Engineer: A tryptophan sits in a loop between helical stretches at this site on the target, a DUF5753 domain-containing protein from Streptomyces. The binder is a nanobody, numbered sequentially along its chain.

The target sequence is: MSPDVHVPGSARPSEVVNQEIRALVRASGGWLYGETRARYELLVEEWTVAVGRERMLGDVVRAA

The starting nanobody is: QVQLVESGGGLVQAGGSLTLSCVASGRTSSISRVGWFRQAPGKEREFVAAIILFIDFTNYADSVKGRFTISRDDAKNTVYLQMNSLKPEETAVYYCAADVLTRVGGPLRGYDYWGQGTQVTVSS

Folding the sequences together gives this model.
């Protein structure tokens, strides 16, 4: 497995994205549709990428 | 596709407690969040509580905060709603709903799959 050493200049840590997802859902009243839904889906994708990057980096550090 | 089945409804005295279950089957790994909703006769379906599974975040309607708790058992593909200190105005059909990230079709109000509902009746 090759580590992904490319980090986008604006990549946010998964915890920051997590907090934004929480805020969005709290403000929506539990429903997610229309523009709010679109933003939710983008945040979830961003979170998923961030977690994957962090897990890969964490595995490389521990193996070293 | 996902199927949801609610259970645990029934008749309970005001101030009493009930636990509802929502058992998911099918492609359950694609479920990103599960919500509980309720609908009293002649009223619109309203949000009660939800859990976003991948970040373990729970969110509640103001009217139920502190009395209701949503939780899960991933081994059983089940989400629970513990309802304490029930009030007569909480008499309704309770539905669970699942939101999936496949982006298939246009889900109503952000949830793609719904159960058949379970009746909760709270008597004085």
């Amino acid at each position: 497995m090759s580590p992904d050493v490319h980090v986008p200049g604006s990549a946010r840590p998964s915890e920051v994205v997590n907090q934004e997802i929480r805020a969005l859902v709290r403000a929506s009243g539990g429903w997610l549709y229309g523009e709010t839904r679109a933003r939710y889906e983008l945040l979830v994708e961003e979170w998923t990428v961030a977690v994957g990057r962090e897990r890969m980096l964490g595995d490389v550090v521990r193996a070293a | 596709q996902v199927q949801l089945v609610e259970s645990g409804g029934g008749l309970v005295q005001a101030g009493g407690s009930l636990t509802l279950s929502c058992v998911a089957s099918g492609r359950t790994s694609s479920i990103s969040r599960v919500g509980w909703f309720r609908q009293a006769p002649g009223k619109e379906r309203e949000f009660v509580a939800a859990i976003i599974l991948f970040i373990d975040f729970t969110n509640y309607a103001d009217s139920v905060k502190g009395r209701f708790t949503i939780s899960r058992d991933d081994a059983k593909n089940t989400v629970y709603l513990q309802m304490n200190s029930l009030k007569p105005e909480e008499t309704a059909v309770y539905y669970c709903a699942a939101d999936v990230l496949t982006r298939v079709g246009g889900p109503l109000r952000g949830y793609d799959y719904w159960g058949q509902g379970t009746q909760v009746t709270v008597s004085s």

Analyst: Every structure and binding effect here is a model's prediction, and none is an experimental finding. Each mutant is compared with the parent sequence, meaning the best design so far.

Engineer: The binder's Asp99, in CDR3, forms a salt bridge with target Arg37. What comes of aspartate 99 to leucine?

Analyst: The swap is predicted to impair binding. The model cannot place this mutant reliably, but leucine has no charge to offer Arg37, and presumably nothing makes up for that in this sequence.

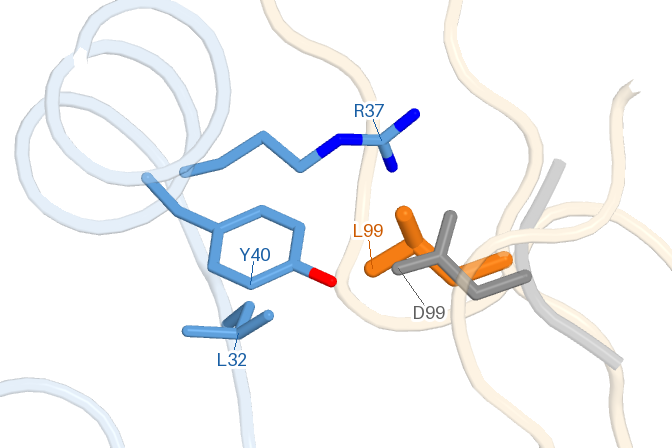
Aspartate 99 to leucine, with the old side chain gray, the new one orange, and target Leu32, Arg37 and Tyr40 blue. Dashes in these pictures mark polar contacts in a single prediction; the text follows the consensus of the predictions, so the two can differ.

Engineer: Ser32 in CDR1 only grazes target Tyr40. How about serine 32 to asparagine?

Analyst: By the model, this mutant is far less likely to bind, and no dependable complex emerges. The larger amide may fit poorly beside Tyr40, though so light a contact hardly explains so large a loss.

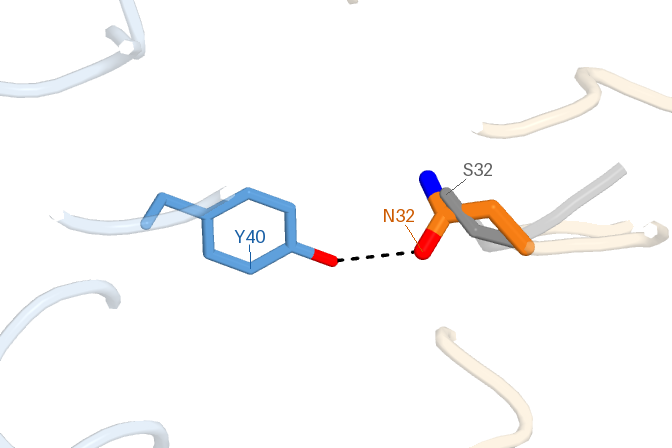
Serine 32 to asparagine, beside target Tyr40.

Engineer: In CDR2, Phe54 rests against target Ile21, Val44 and Trp47. What does phenylalanine 54 to isoleucine do?

Analyst: It is predicted to impair binding severely, leaving the bound arrangement uncertain. Isoleucine is also hydrophobic, but its short, branched shape probably cannot cover that patch as a flat ring does.

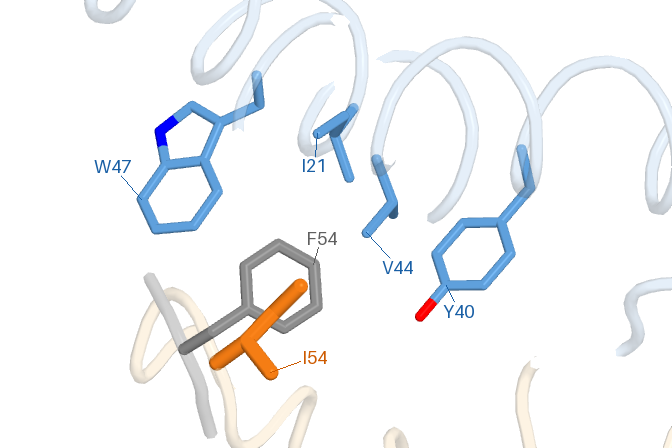
Phenylalanine 54 to isoleucine, with target Ile21, Tyr40, Val44 and Trp47.

Engineer: Arg33 in CDR1 hydrogen-bonds to the backbone of target Gly30 and touches Leu32, close to the like charge of target Arg37. What about arginine 33 to glutamine?

Analyst: The model makes this mutant less likely to bind. Gln33 only brushes target Val25, Leu32 and Tyr40. Binder Phe54 gains contact with Tyr40, but binder Tyr111 loses its own hydrogen bond to Gly30. Holding the target's loop seems to matter more than relieving charge repulsion.

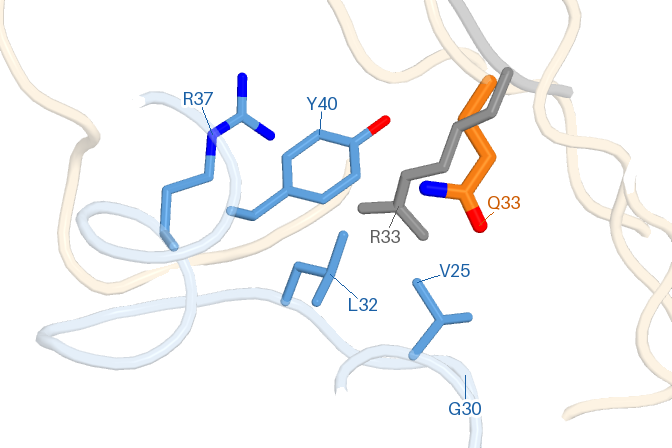
Arginine 33 to glutamine, with target Val25, Gly30, Leu32, Arg37 and Tyr40.

Engineer: Take that Tyr111 in CDR3, with its hydrogen bond to the target's Gly30 backbone. How does tyrosine 111 to isoleucine fare?

Analyst: It is predicted to improve binding, and the mutant becomes the parent sequence. Ile111 lies against target Trp31. Binder Arg33 also meets Trp31 and moves its hydrogen bond from the backbone of target Gly30 to that of Leu32, while binder Ser32 gains a hydrogen bond to target Tyr40. Binder Phe47 and Ile52 lose contact with target Gly29 and Val25, respectively. Better burial of the tryptophan plausibly outweighs those losses.

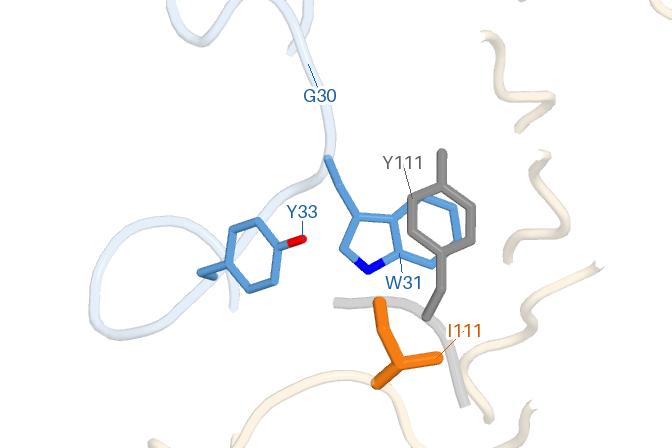
Tyrosine 111 to isoleucine, with target Gly30, Trp31 and Tyr33.

Engineer: Binder Phe54 now touches target Ile21, Tyr40, Val44 and Trp47. What happens with phenylalanine 54 to tryptophan?

Analyst: Binding becomes less likely, by the model. Trp54 keeps the contacts with Ile21, Val44 and Trp47 and hydrogen-bonds to Tyr40, but its neighbour Ile55 comes away from target Trp47. The patch appears to suit phenylalanine's size, with the larger ring disturbing nearby packing.

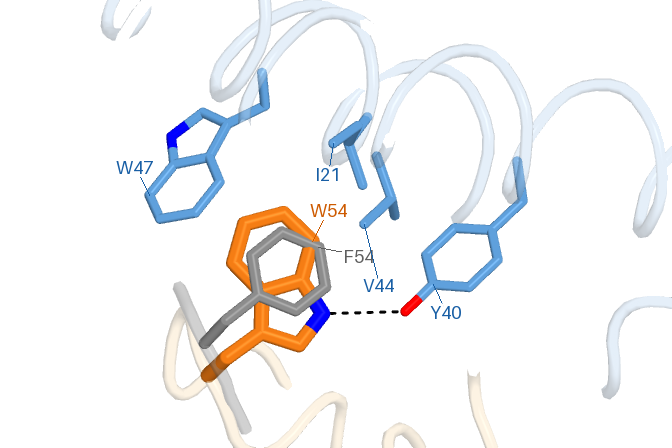
Phenylalanine 54 to tryptophan, among target Ile21, Tyr40, Val44 and Trp47.

Engineer: With binder Ser32 hydrogen-bonded to target Tyr40, what does serine 32 to threonine change?

Analyst: Predicted binding is about the same, so the parent sequence stays. Threonine keeps the hydrogen bond, and binder Leu101 picks up contact with target Glu41. Either small hydroxyl side chain seems to serve.

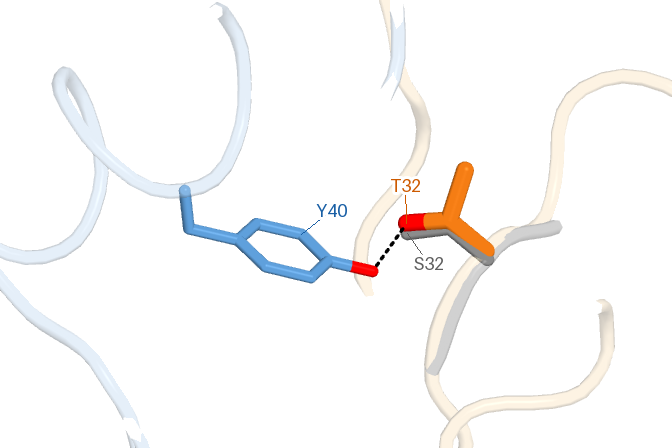
Serine 32 to threonine, next to target Tyr40.

Engineer: Binder Arg33 now contacts target Trp31, Leu32 and Tyr40 and bonds to the Leu32 backbone, still near Arg37. What does arginine 33 to glutamine do in this setting?

Analyst: The swap is predicted to impair binding greatly. Gln33 keeps the backbone bond and the Trp31 and Leu32 contacts, but leaves Tyr40. Binder Ser32 loses its bond to Tyr40, and binder Ile55 parts from target Asn18 and Trp47. Arginine's long side chain may help seat both CDR1 and CDR2.

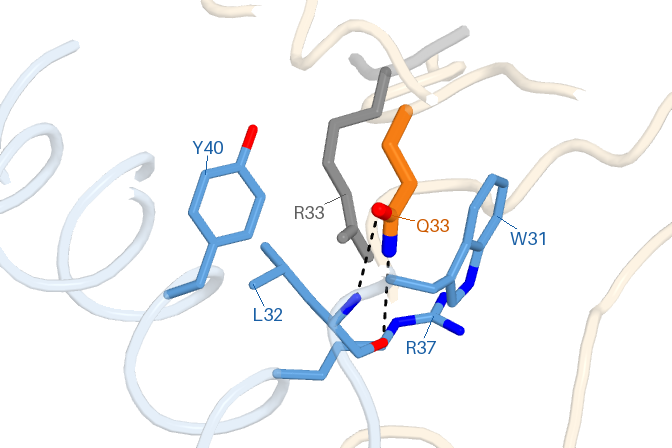
Arginine 33 to glutamine, with target Trp31, Leu32, Arg37 and Tyr40.

Engineer: Gly35 in CDR1 makes only faint contact with target Trp31. What about glycine 35 to tyrosine?

Analyst: That mutant is much less likely to bind, by the model, which finds no trustworthy placement for it. A bulky ring probably takes up room that the target's tryptophan needs.

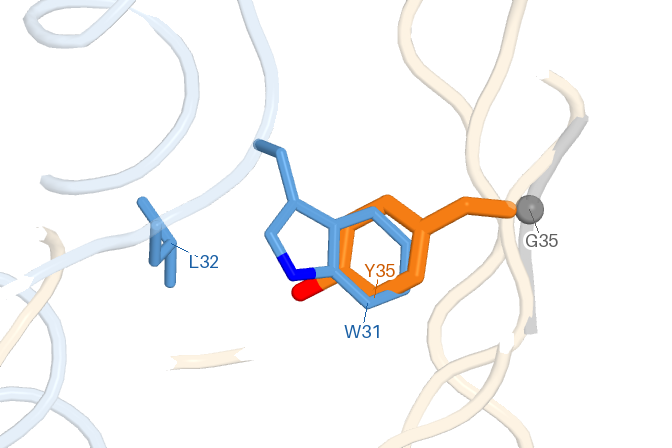
Glycine 35 to tyrosine, with the mutant laid onto the parent's pose near target Trp31 and Leu32.

Engineer: Arg103 in CDR3 has no consistent contact with the target. Does arginine 103 to leucine matter?

Analyst: It leaves predicted binding essentially unchanged and is not kept. Leucine finds no steady partner either, which likely explains the indifference.

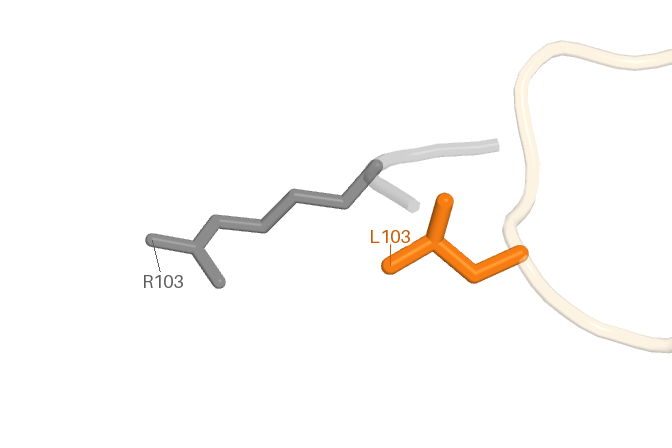
Arginine 103 to leucine, with the parent binder laid onto the mutant's pose and no target residue close enough to draw.

Engineer: Ile55 in CDR2 sits against target Asn18, Ile21 and Trp47, and its backbone hydrogen-bonds to Arg22. And isoleucine 55 to valine?

Analyst: Valine is predicted to impair binding. It retains all those partners, and binder Ile52 even regains target Val25, so the contacts do not explain the result. One carbon fewer may simply fill the space less snugly.

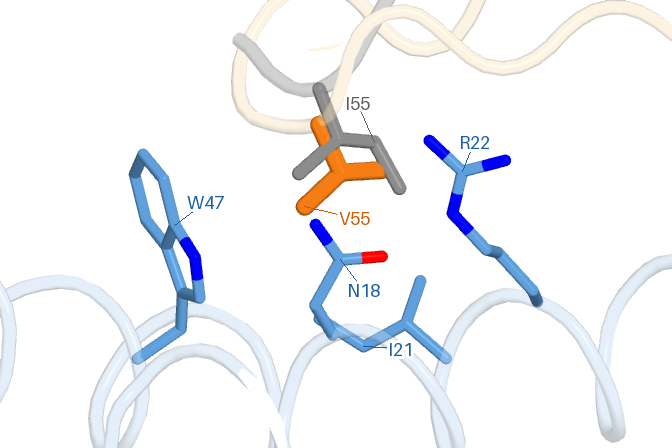
Isoleucine 55 to valine, with target Asn18, Ile21, Arg22 and Trp47.

Engineer: Back at binder Ser32 and its hydrogen bond to target Tyr40, what follows from serine 32 to arginine?

Analyst: By the model, the mutant is less likely to bind. Arg32 merely skims Tyr40. Binder Arg33 and Asp99 lose hydrogen bonds to target Leu32 and Trp31, respectively, and binder Ile52 loses contact with Tyr40. The backbones of binder Leu108 and Gly110 gain bonds to target Gly34 and Trp31, apparently without compensating. Alongside asparagine and threonine, this suggests the position prefers a small hydroxyl side chain.

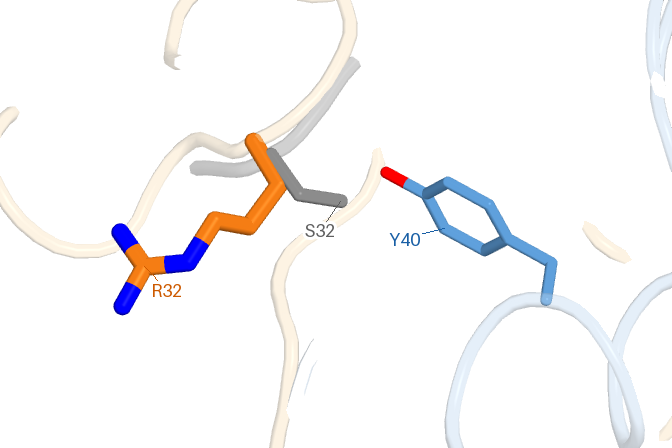
Serine 32 to arginine, beside target Tyr40.

Engineer: Gly106 in CDR3 has no regular partner on the target. How does glycine 106 to serine turn out?

Analyst: The model sees no real difference in binding, and glycine stays. Ser106 just reaches target Glu41, probably too lightly to matter.

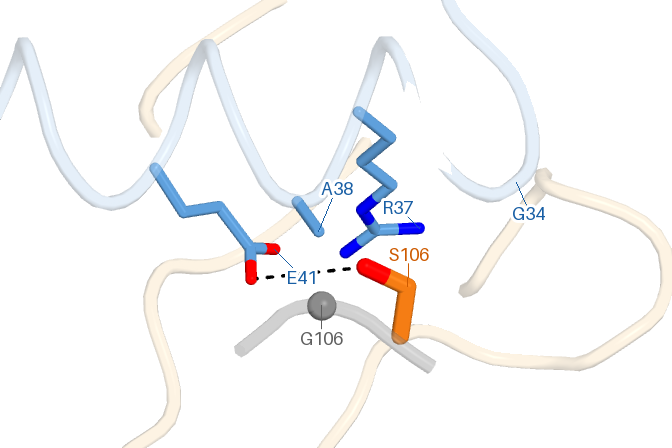
Glycine 106 to serine, with target Gly34, Arg37, Ala38 and Glu41.

Engineer: In the parent sequence carrying Ile111, binder Asp99 lies against target Trp31 and Arg37, with a hydrogen bond to the first and a salt bridge to the second. What does aspartate 99 to leucine do here?

Analyst: Here it is predicted to improve binding, and this mutant becomes the parent sequence. Leu99 nestles against target Trp31, Arg37 and Tyr40, while binder Ala97 gains contact with Trp31 and binder Leu101 with Tyr40. Binder Arg33 leaves target Leu32, bonds to the Gly30 backbone again and is no longer close to Arg37. Added nonpolar packing and reduced repulsion plausibly repay the lost polar bonds. Only position 111 separates this from the earlier Leu99 mutant, so the predicted benefit depends on that swap.

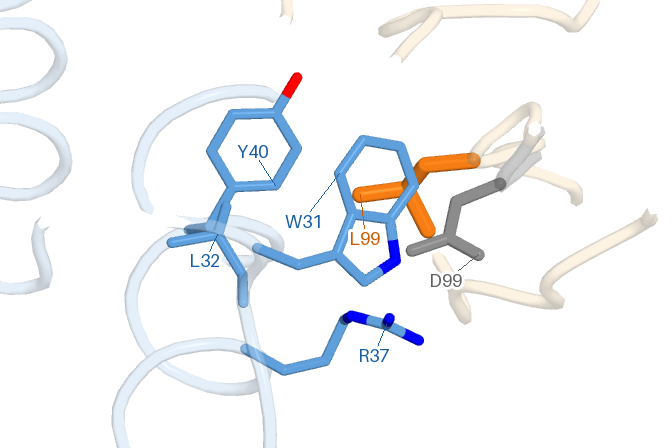
Aspartate 99 to leucine, with target Trp31, Leu32, Arg37 and Tyr40.

Engineer: Phe57 in CDR2 lies across target Arg22, Val25 and Arg26. What about phenylalanine 57 to valine?

Analyst: This mutant is far less likely to bind, by the model. Val57 reaches only Arg26. Binder Ile55 loses target Asn18 and Trp47, and binder Asn59 loses Val25, although the binder's Gly110 backbone gains a bond to target Arg37. The ring likely steadies CDR2 by covering Val25 and the nonpolar stems of the arginines.

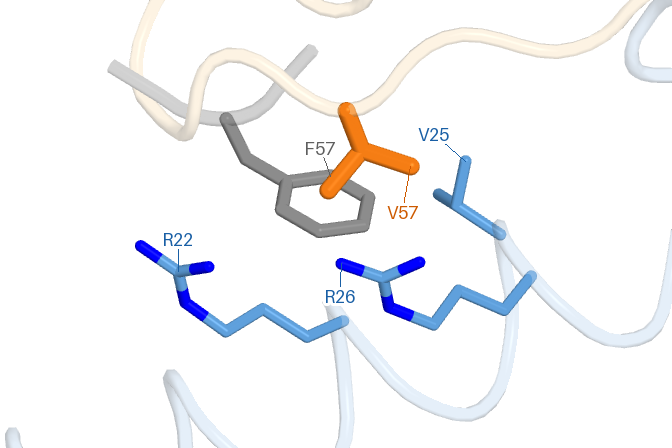
Phenylalanine 57 to valine, with target Arg22, Val25 and Arg26.

Engineer: With Leu99 in place, binder Arg33 bonds to the target's Gly30 backbone and touches Trp31. How does arginine 33 to glutamine fare now?

Analyst: It is predicted to impair binding sharply, and the model settles on no reliable complex. Glutamine falls short in every background tried, which suggests that arginine's reach and hydrogen-bond donors suit this loop.

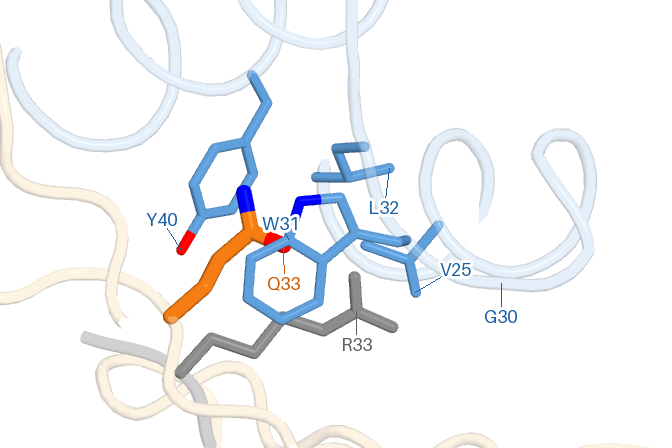
Arginine 33 to glutamine, with target Val25, Gly30, Trp31, Leu32 and Tyr40.

Engineer: Binder Leu99 contacts target Trp31, Arg37 and Tyr40. What is the effect of leucine 99 to alanine?

Analyst: Alanine makes binding less likely, by the model. It scarcely reaches Trp31 and Arg37, and binder Ala97 and Leu101 lose their contacts with Trp31 and Tyr40. Binder Arg33 shifts from target Gly30 back to Leu32, near Arg37 again. Leucine's advantage therefore seems to come from filling this space, beyond just removing aspartate's charge.

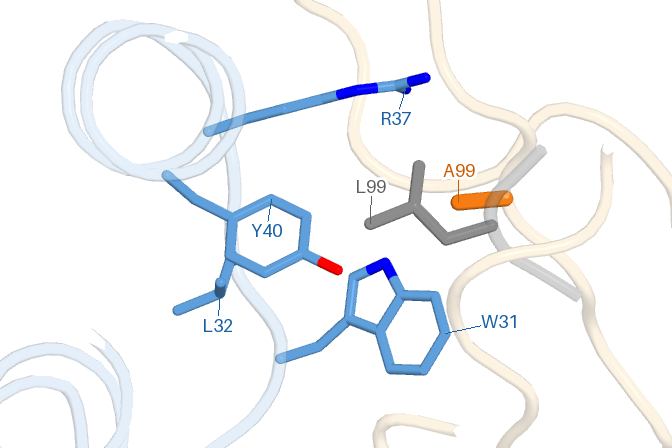
Leucine 99 to alanine, with target Trp31, Leu32, Arg37 and Tyr40.

Engineer: Which design comes out best overall?

Analyst: The one combining tyrosine 111 to isoleucine with aspartate 99 to leucine. By the model it is far more likely to bind than the starting nanobody, and its interface is predicted with confidence.

Its sequence is: QVQLVESGGGLVQAGGSLTLSCVASGRTSSISRVGWFRQAPGKEREFVAAIILFIDFTNYADSVKGRFTISRDDAKNTVYLQMNSLKPEETAVYYCAALVLTRVGGPLRGIDYWGQGTQVTVSS

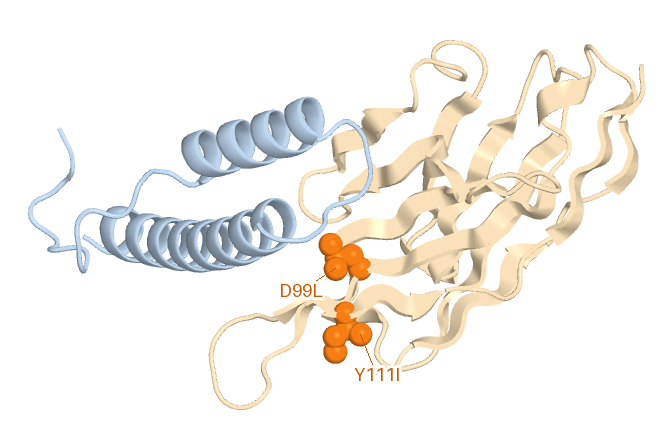
The whole final complex, with the target pale blue, the binder pale orange, and the changed side chains Leu99 and Ile111 as orange spheres.

Engineer: So what does this target want from a binder?

Analyst: The predictions favor enclosing target Trp31 in a largely nonpolar pocket. Binder Arg33, Phe37, Phe47, Ala50, Ala97 and Leu99 surround it, while binder Asp112 hydrogen-bonds to it and forms a salt bridge with target Arg37. Isoleucine is favored at binder position 111, though it is not among the final direct contacts, and leucine is favored at 99 once that isoleucine is present.

Along the helices, the predictions favor full-sized hydrophobic side chains in CDR2: Phe54 against target Ile21, Val44 and Trp47, Ile55 beside it, and Phe57 across target Arg22, Val25 and Arg26. In CDR1 they favor Arg33 for the target loop's backbone and serine or threonine at 32 for target Tyr40. Binder positions 103 and 106 tolerate the swaps tried, although Arg103 pairs with target Glu45 in the final complex and may be less free there.

What the predictions disfavor in the binder is bulk at 35, asparagine or arginine at 32, glutamine at 33, tryptophan at 54, and smaller side chains at 54, 55, 57 or 99.